# Nanobody variants against a Streptomyces STAS domain-containing protein

Target, a STAS domain-containing protein from Streptomyces: MSEDPEVLTTVTGEVRVVRVAGEFDFDTAERLVRAFDPREGGGATATVLDLSQVRFADSAFLHALLQARARHLEAGVPLVLAQPAACVVRLLEVTGTTGSFTLAGTVTAAVSAARGVSSDGPTEG

Starting nanobody, numbered sequentially along the chain: QLQLVESGGGLVQAGGSMRLSCAASRNIGDLFLGWHRQAPGKQRELVAKIGLKSPYYADSVKGRFTISRDNTKNTVYLQMNSLKVEDTAVYYCAAWDFRPNGWYWGQGTQVTVSS

Here is the predicted structure of the unmutated complex.
Amino acid sequence: MSEDPEVLTTVTGEVRVVRVAGEFDFDTAERLVRAFDPREGGGATATVLDLSQVRFADSAFLHALLQARARHLEAGVPLVLAQPAACVVRLLEVTGTTGSFTLAGTVTAAVSAARGVSSDGPTEG
Amino acid sequence: QLQLVESGGGLVQAGGSMRLSCAASRNIGDLFLGWHRQAPGKQRELVAKIGLKSPYYADSVKGRFTISRDNTKNTVYLQMNSLKVEDTAVYYCAAWDFRPNGWYWGQGTQVTVSS
Repeated sequence: MSEDPEVLTTVTGEVRVVRVAGEFDFDTAERLVRAFDPREGGGATATVLDLSQVRFADSAFLHALLQARARHLEAGVPLVLAQPAACVVRLLEVTGTTGSFTLAGTVTAAVSAARGVSSDGPTEG
Repeated sequence: QLQLVESGGGLVQAGGSMRLSCAASRNIGDLFLGWHRQAPGKQRELVAKIGLKSPYYADSVKGRFTISRDNTKNTVYLQMNSLKVEDTAVYYCAAWDFRPNGWYWGQGTQVTVSS
């Protein structure tokens, strides 16, 4: 369980939700970089990373997140981190990178934040 | 925090051209930006967006509209050619900031294409 990290991707409508579970270290970080890549989205217009089930995250995990951010900026695709587990929150805090990401308290809120433009944009009224 | 101000809209004859500008209140190097539009009685729709490299265009405007960015001027542009009456809408500049709020929107600029 703890040595077998999982990455599960669901595309619902236009939003790709990538759920990451378990422990990720230097040897498994490349799986995250590949999984987070916006080109893996198959036409999705936004990405939500569900980080609620991450049990261990170190500097390699942060690298994967920062790579994801850079690639999403390059591609013009929104990226939202949903429900980050305590270890992820701590990682972002001690490294001073919390402000580099859009965070949401639930996957539902993250999907809503990422969509922003079509039927219910933030200034729609 | 981030403010976006559109300009360049107005009245134009079908077949004509128009260039929209969106000035950002700060550096845009860490943003991606786009243009959306809302015609009367319709939902707001994406027209074009641009990250650091490749632009994206809605099918309805491909070949006629060009989005570009000038990071030194903190400005994004939409060049609209071969305008059709169907392009009549309020055009909004939008940006995604990877900070807590996500989306930022301008007030919009009216584009009216007369036949």

All structures and effects on binding described here came from computation, not from experiment.

## CDR2 and CDR1 at the end of a target helix

The first candidate carried L52W in CDR2, where the binder's Leu52 lay against target Leu73 and Glu74 and shared a backbone hydrogen bond with Glu74. The edit was predicted to impair binding severely. The nanobody could not be placed reliably on the target, so there were no contacts to explain the loss, and the starting design remained the current lead.

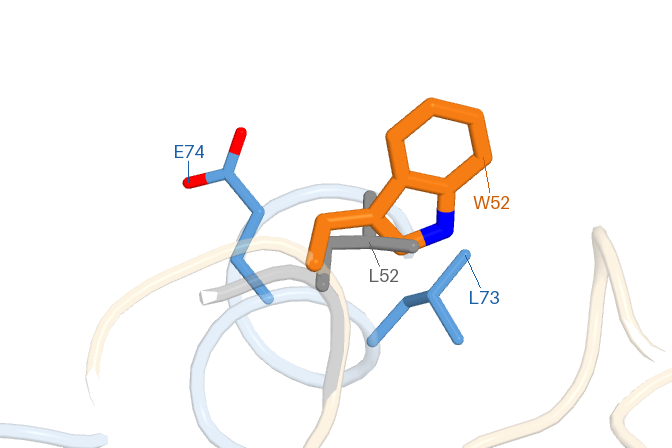
L52W beside target Leu73 and Glu74, with the old side chain in gray, the new one in orange and target residues in blue. Here and below, any dashes link polar atoms that lie close in one sampled model; the text counts only contacts that most of the models share.

L52W/P100L paired the same edit with one in CDR3, where the binder's Pro100 grazed target Phe101 and Thr102. This pair was also predicted to impair binding severely. Again no dependable model of the complex emerged, and because L52W alone had behaved the same way, the candidate said little about P100L.

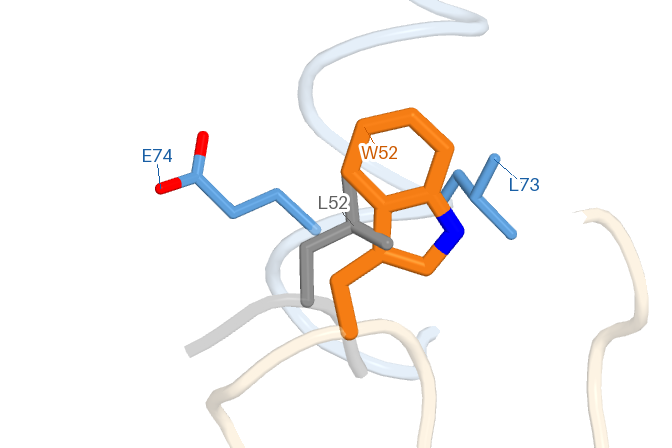
The L52W edit of L52W/P100L, with target Leu73 and Glu74.

In CDR1, F32I replaced a phenylalanine that rested on the target loop of Gly76, Val77 and Pro78. It was predicted to improve binding, and this candidate became the current lead. Ile32 kept the loop contacts and also reached target Leu73. Elsewhere, binder Lys49 gained a hydrogen bond to the backbone of target Thr45, and binder Lys53 gained a backbone bond with target Glu74, while the salt bridge from binder Asp30 to target Arg69 was lost. The smaller, branched side chain may have let the neighboring CDR2 settle more closely.

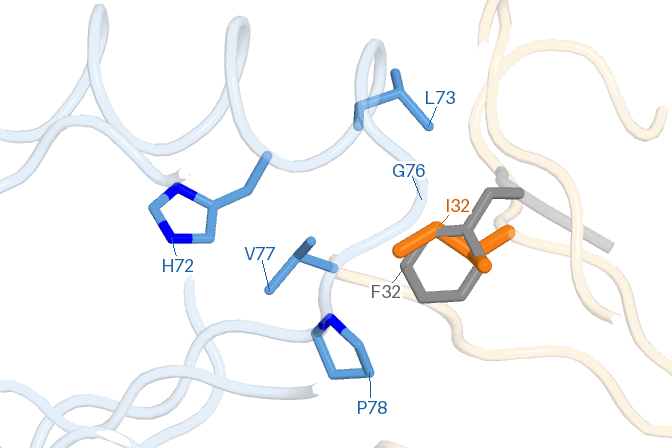
F32I with target Leu73, Gly76, Val77 and Pro78.

G51T added a side chain in CDR2, where the binder's Gly51 only brushed the target from Leu73 to Gly76. The prediction was that it would impair binding greatly. Thr51 touched target Leu73 and Gly76 and hydrogen-bonded to the backbone of Leu73 and Glu74. However, binder Leu52 lost its own backbone bonds to Leu73 and Glu74, and binder Lys49 lost its bond to target Thr45. Glycine probably allowed a close approach of the two backbones that was worth more than the new contacts.

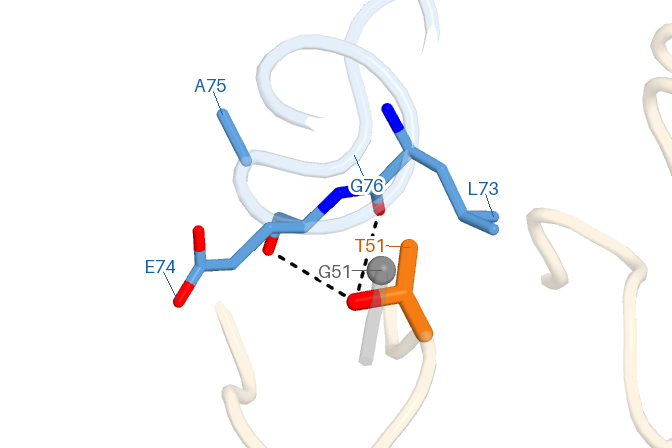
G51T with target Leu73, Glu74, Ala75 and Gly76.

The next candidate, L52R, changed a leucine that in the current lead lay against target Leu73 and Glu74 and made backbone hydrogen bonds with both. Predicted binding was essentially unchanged, and the edit was not kept. Arg52 preserved both bonds, but no longer packed against Glu74 and formed no salt bridge with it. This suggested that the position contributed mainly through its backbone.

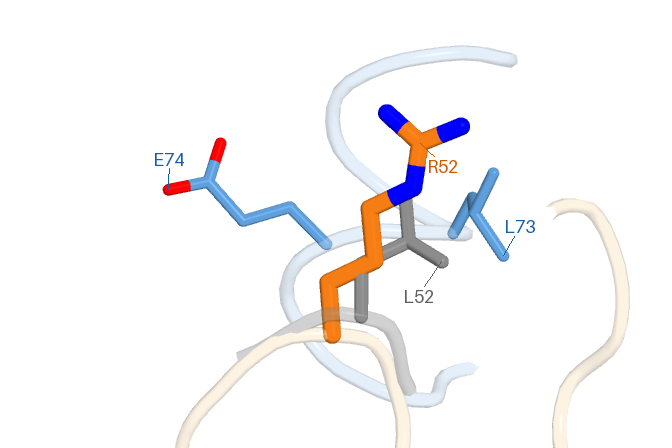
L52R with target Leu73 and Glu74.

## CDR3 near target Arg69

R99W replaced the binder's Arg99, whose positive charge sat close to that of target Arg69. It was predicted to leave binding about the same, so the current lead stood. Trp99 lay against target Gly99 and Phe101, and the salt bridge between binder Asp30 and target Arg69 returned. The contacts did not explain why these apparent gains brought no benefit.

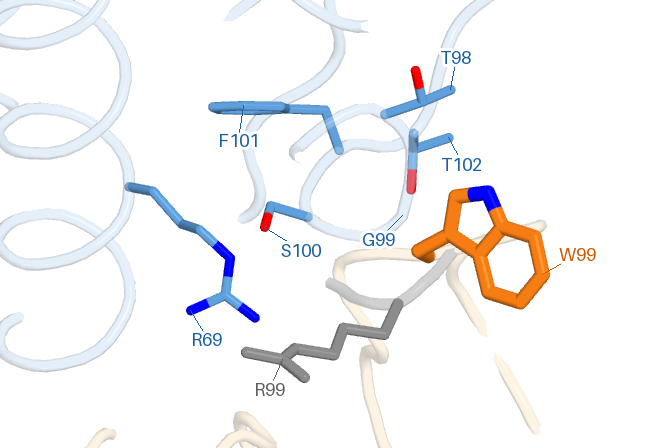
R99W with target Arg69, Gly99 and Phe101.

One residue earlier, F98L altered the binder's Phe98, which nestled among target Arg69, His72, Leu73 and Leu79. The edit was predicted to impair binding. Leu98 held on to Arg69, Leu73 and Leu79, and its backbone hydrogen-bonded to target Thr102, but the contact with His72 disappeared. Leucine, though similarly hydrophobic, probably filled this site less completely than the broad aromatic ring.

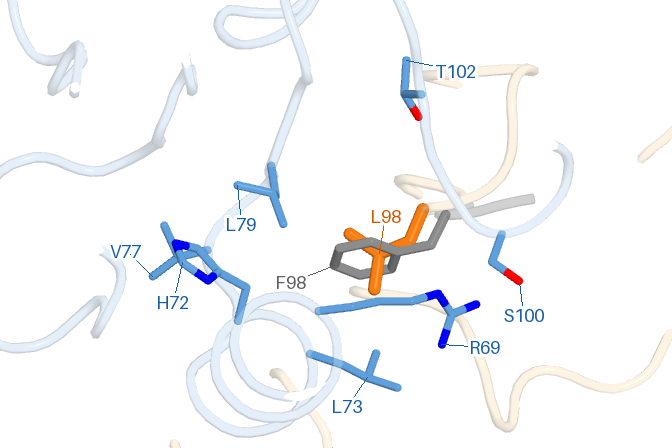
F98L with target Arg69, His72, Leu73, Leu79 and Thr102.

## CDR2 and CDR1 around target Gly76

G51E put glutamate in place of the binder glycine that skimmed target Leu73 through Gly76. It was predicted to impair binding sharply. No reliable bound arrangement was found, but the result agreed with G51T in suggesting that there was little room here for a side chain.

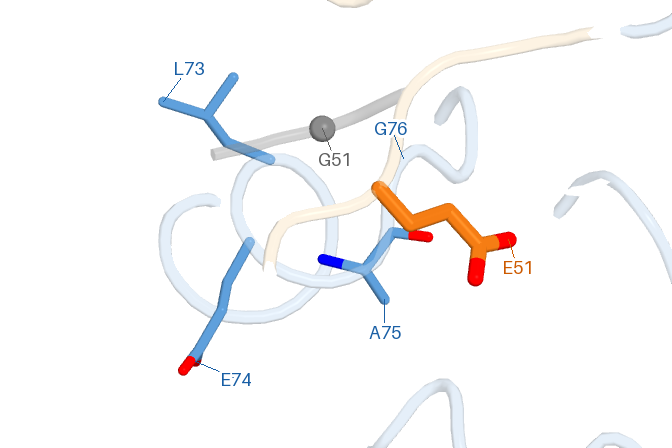
G51E with target Leu73, Glu74, Ala75 and Gly76.

With I32G, the binder gave up the side chain that spanned target Leu73, Gly76, Val77 and Pro78. This was predicted to impair binding. Gly32 made only faint contact with Leu73 and Gly76. Binder Lys49 also lost its hydrogen bond to target Gly76, and binder Trp96 and Phe98 lost touch with target Ala114 and Leu79, respectively. A new contact between binder Leu46 and target Thr45 did not compensate. Hydrophobic bulk at position 32 seemed to support the fit well beyond its own patch.

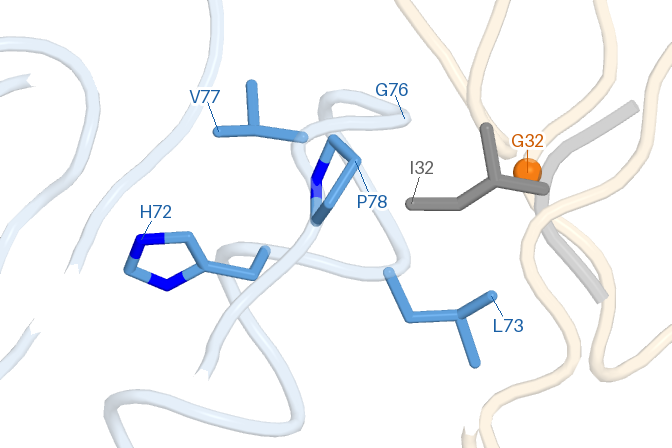
I32G with target Leu73, Gly76, Val77 and Pro78.

## CDR3 and CDR2 across the target's helices and Thr102 strand

W103V changed the binder's Trp103, which lay against target Pro78, Arg115 and Gly116 and hydrogen-bonded to the backbone of Ala113 and Ala114. Valine here was predicted to impair binding. Only a glancing contact with target Ala113 remained, probably because valine lacks both the reach of the indole ring and its hydrogen-bond donor.

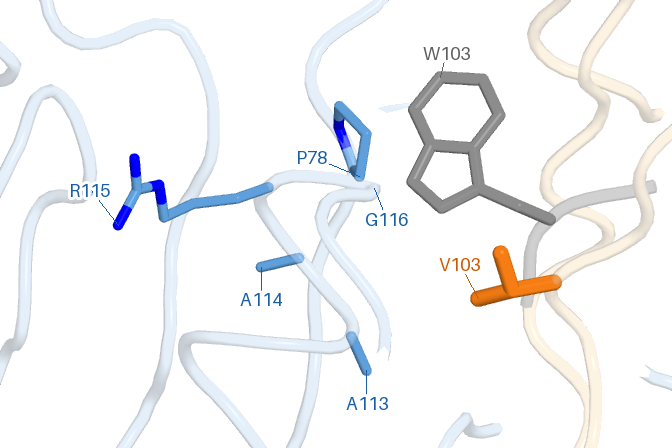
W103V with target Pro78 and Ala113 through Gly116.

Next to it, G102R replaced a binder glycine that lightly touched target Thr102. The edit was predicted to impair binding by a wide margin. Arg102 found no stable partner on the target. Losing so light a contact hardly explained the size of the effect, and glycine may instead have been needed for the shape of the CDR3 loop.

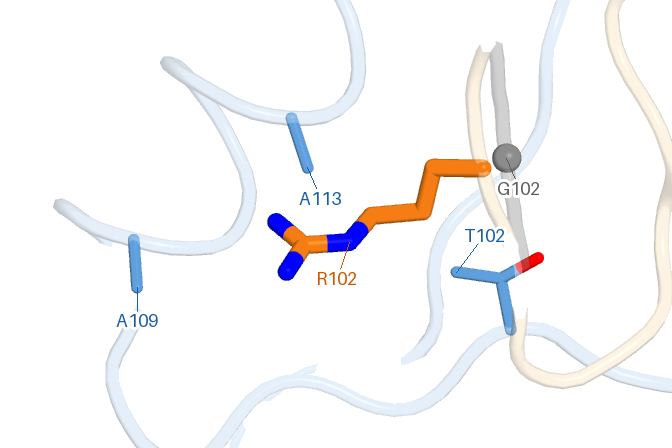
G102R with target Thr102, Ala109 and Ala113.

R99V offered another replacement for the binder arginine near the like-charged target Arg69. No appreciable change in binding was predicted, and the current lead still carried only F32I. Val99 just grazed target Arg69 and Gly99. Together with R99W, this suggested that removing the positive charge was not enough by itself.

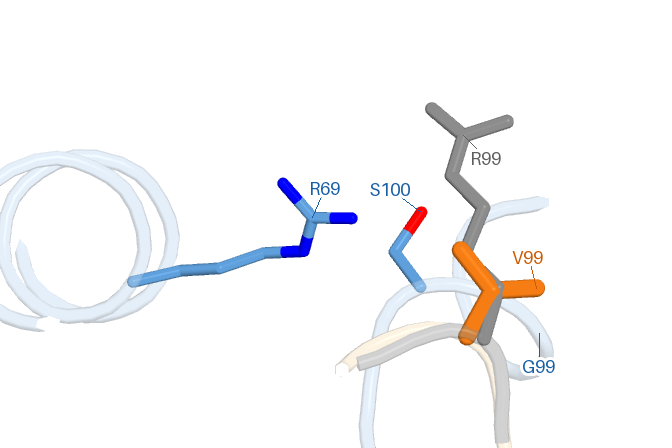
R99V with target Arg69, Gly99 and Ser100.

L52W/W103Y edited two binder loops at once. Leu52 had packing contacts and backbone bonds with target Leu73 and Glu74, while Trp103 covered target Pro78, Arg115 and Gly116 and bonded to Ala113 and Ala114. Together the edits were predicted to impair binding. Trp52 kept the contacts of leucine, whereas Tyr103 retained Ala114, Arg115 and Gly116 but lost Pro78 and the bond to Ala113. That pointed toward the smaller ring at 103, although neither edit was tried alone on this lead. Since Trp52 was accommodated here, its earlier effect may have depended on its surroundings, which then included binder Phe32.

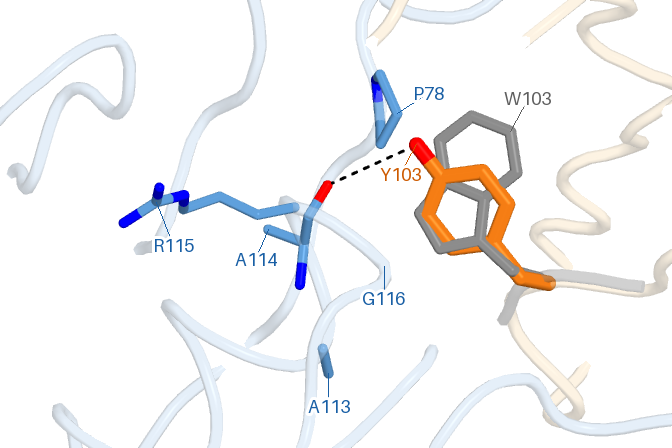
The W103Y edit of L52W/W103Y, with target Pro78 and Ala113 through Gly116.

R99N placed a short, neutral, polar residue where the binder's arginine approached target Arg69. It was predicted to improve binding and joined F32I in the current lead. The backbone of Asn99 hydrogen-bonded to target Thr102, a contact that Arg99 had made in the starting design but not in the F32I candidate. Tryptophan and valine had removed the charge without restoring this bond, so the benefit plausibly came from the backbone geometry that asparagine allowed.

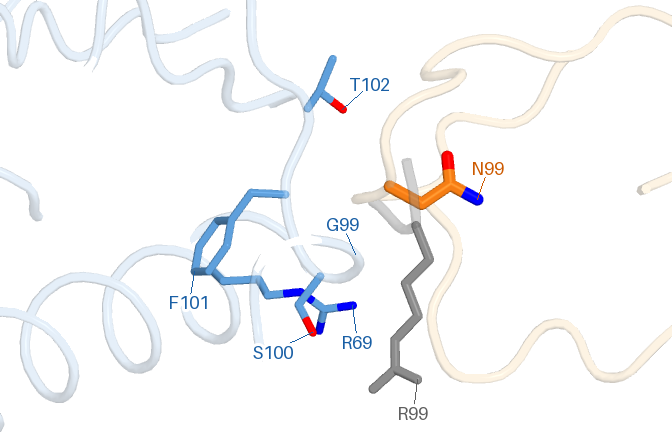
R99N with target Arg69, Gly99 and Thr102.

## The CDRs around target Leu73

I32F returned phenylalanine to CDR1, in place of the isoleucine touching target Leu73, Gly76, Val77 and Pro78. The reversal was predicted to impair binding. Phe32 touched the same residues, but binder Lys49 lost its hydrogen bond to target Thr45, and binder Leu52 lost its backbone bond with target Leu73. This supported the idea that isoleucine's advantage lay in how it let CDR2 sit.

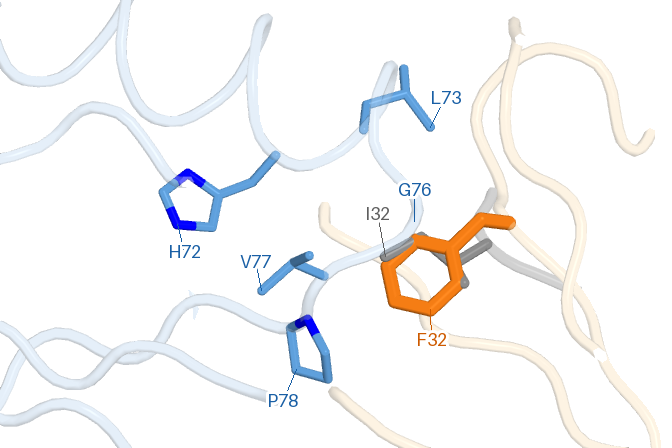
I32F with target Leu73, Gly76, Val77 and Pro78.

F98E introduced a negative charge at the binder's Phe98, which contacted target Arg69, His72, Leu73 and Leu79 and now also hydrogen-bonded to Arg69 through its backbone. The edit was predicted to impair binding. Glu98 made only marginal contacts and no salt bridge with Arg69, although binder Ser54 gained a backbone bond with target Glu74. As with F98L, the site appeared to prefer a large nonpolar ring, despite the positive charge beside it.

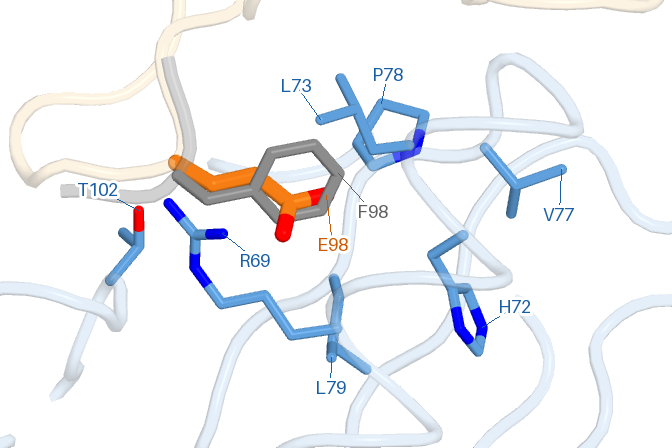
F98E with target Arg69, His72, Leu73 and Leu79.

G51L brought a hydrophobic side chain to the binder glycine lying lightly against target Leu73, Glu74 and Gly76. Leucine was predicted to impair binding severely, and the complex could not be modelled with confidence. Polar, charged and nonpolar replacements had now fared alike, which implicated limited space or a backbone shape specific to glycine.

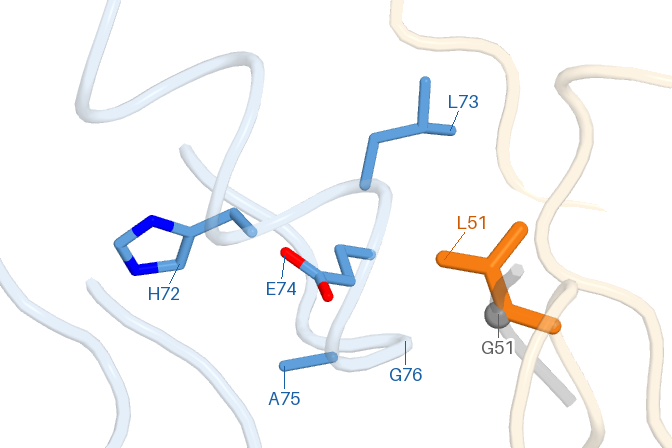
G51L with target Leu73, Glu74 and Gly76.

## The CDR3 tip beside target Gly99

N99G/P100L changed adjacent binder residues: Asn99, whose backbone bonded to target Thr102, and Pro100, which rested on target Gly99. The pair was predicted to improve binding and became the current lead. The binder's new Gly99 and Leu100 kept those respective contacts, and binder Phe98 gained a backbone-to-backbone hydrogen bond with target Thr102. Adding glycine and removing proline may have freed the loop to align with the target strand, but neither edit could be credited separately.

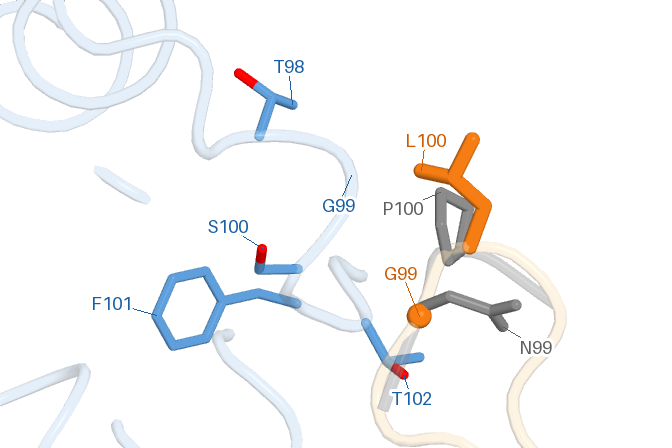
N99G/P100L with target Thr98 through Thr102.

## The interface as a whole

The best candidate carried F32I/R99G/P100L relative to the starting nanobody, a combination predicted to improve binding greatly, and its interface was modelled with confidence.

Its sequence: QLQLVESGGGLVQAGGSMRLSCAASRNIGDLILGWHRQAPGKQRELVAKIGLKSPYYADSVKGRFTISRDNTKNTVYLQMNSLKVEDTAVYYCAAWDFGLNGWYWGQGTQVTVSS

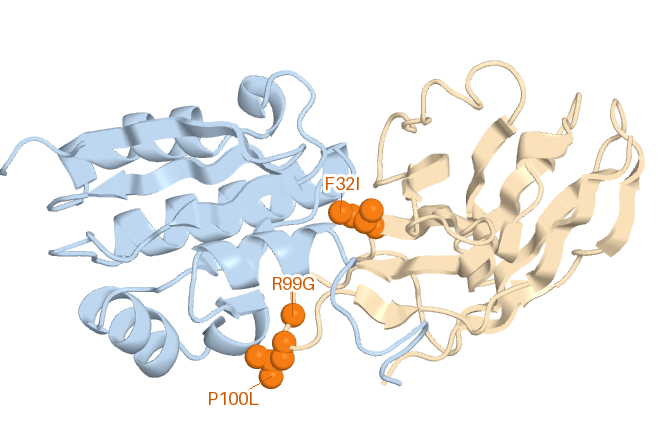
The whole final complex, with the target in pale blue, the binder in pale orange and the side chains that differ from the start as orange spheres.

The predictions favored a hydrophobic center built on binder positions 32, 96, 98 and 103. Isoleucine at 32 suited target Leu73 and the Gly76 to Pro78 loop better than phenylalanine or glycine did. Phenylalanine at 98 was preferred among target Arg69, His72, Leu73 and Leu79, and tryptophan at 103 both covered target Pro78 and bonded to the backbone at Ala113 and Ala114. Binder Trp96 lay on target Pro78, Val80, Thr102 and Ala114, but it was never varied, nor was binder Trp105 against target Gly116 and Pro122.

Around that center, the predictions favored hydrogen bonds to the target's backbone. Binder Lys49 reached target Thr45 and Gly76, binder Leu52 and Lys53 paired with the helix end at target Leu73 and Glu74, and binder Phe98 paired with target Phe101 and Thr102. Binder position 52 accepted leucine or arginine, and the CDR3 tip did best with glycine at 99 and leucine at 100, followed by asparagine and proline.

The binder edits to avoid, on these predictions, were any of the tested side chains at Gly51, arginine at Gly102, and smaller residues at Phe98 or Trp103. Tryptophan at 52 also warranted caution, since every candidate carrying it was predicted to bind less well than the lead it came from.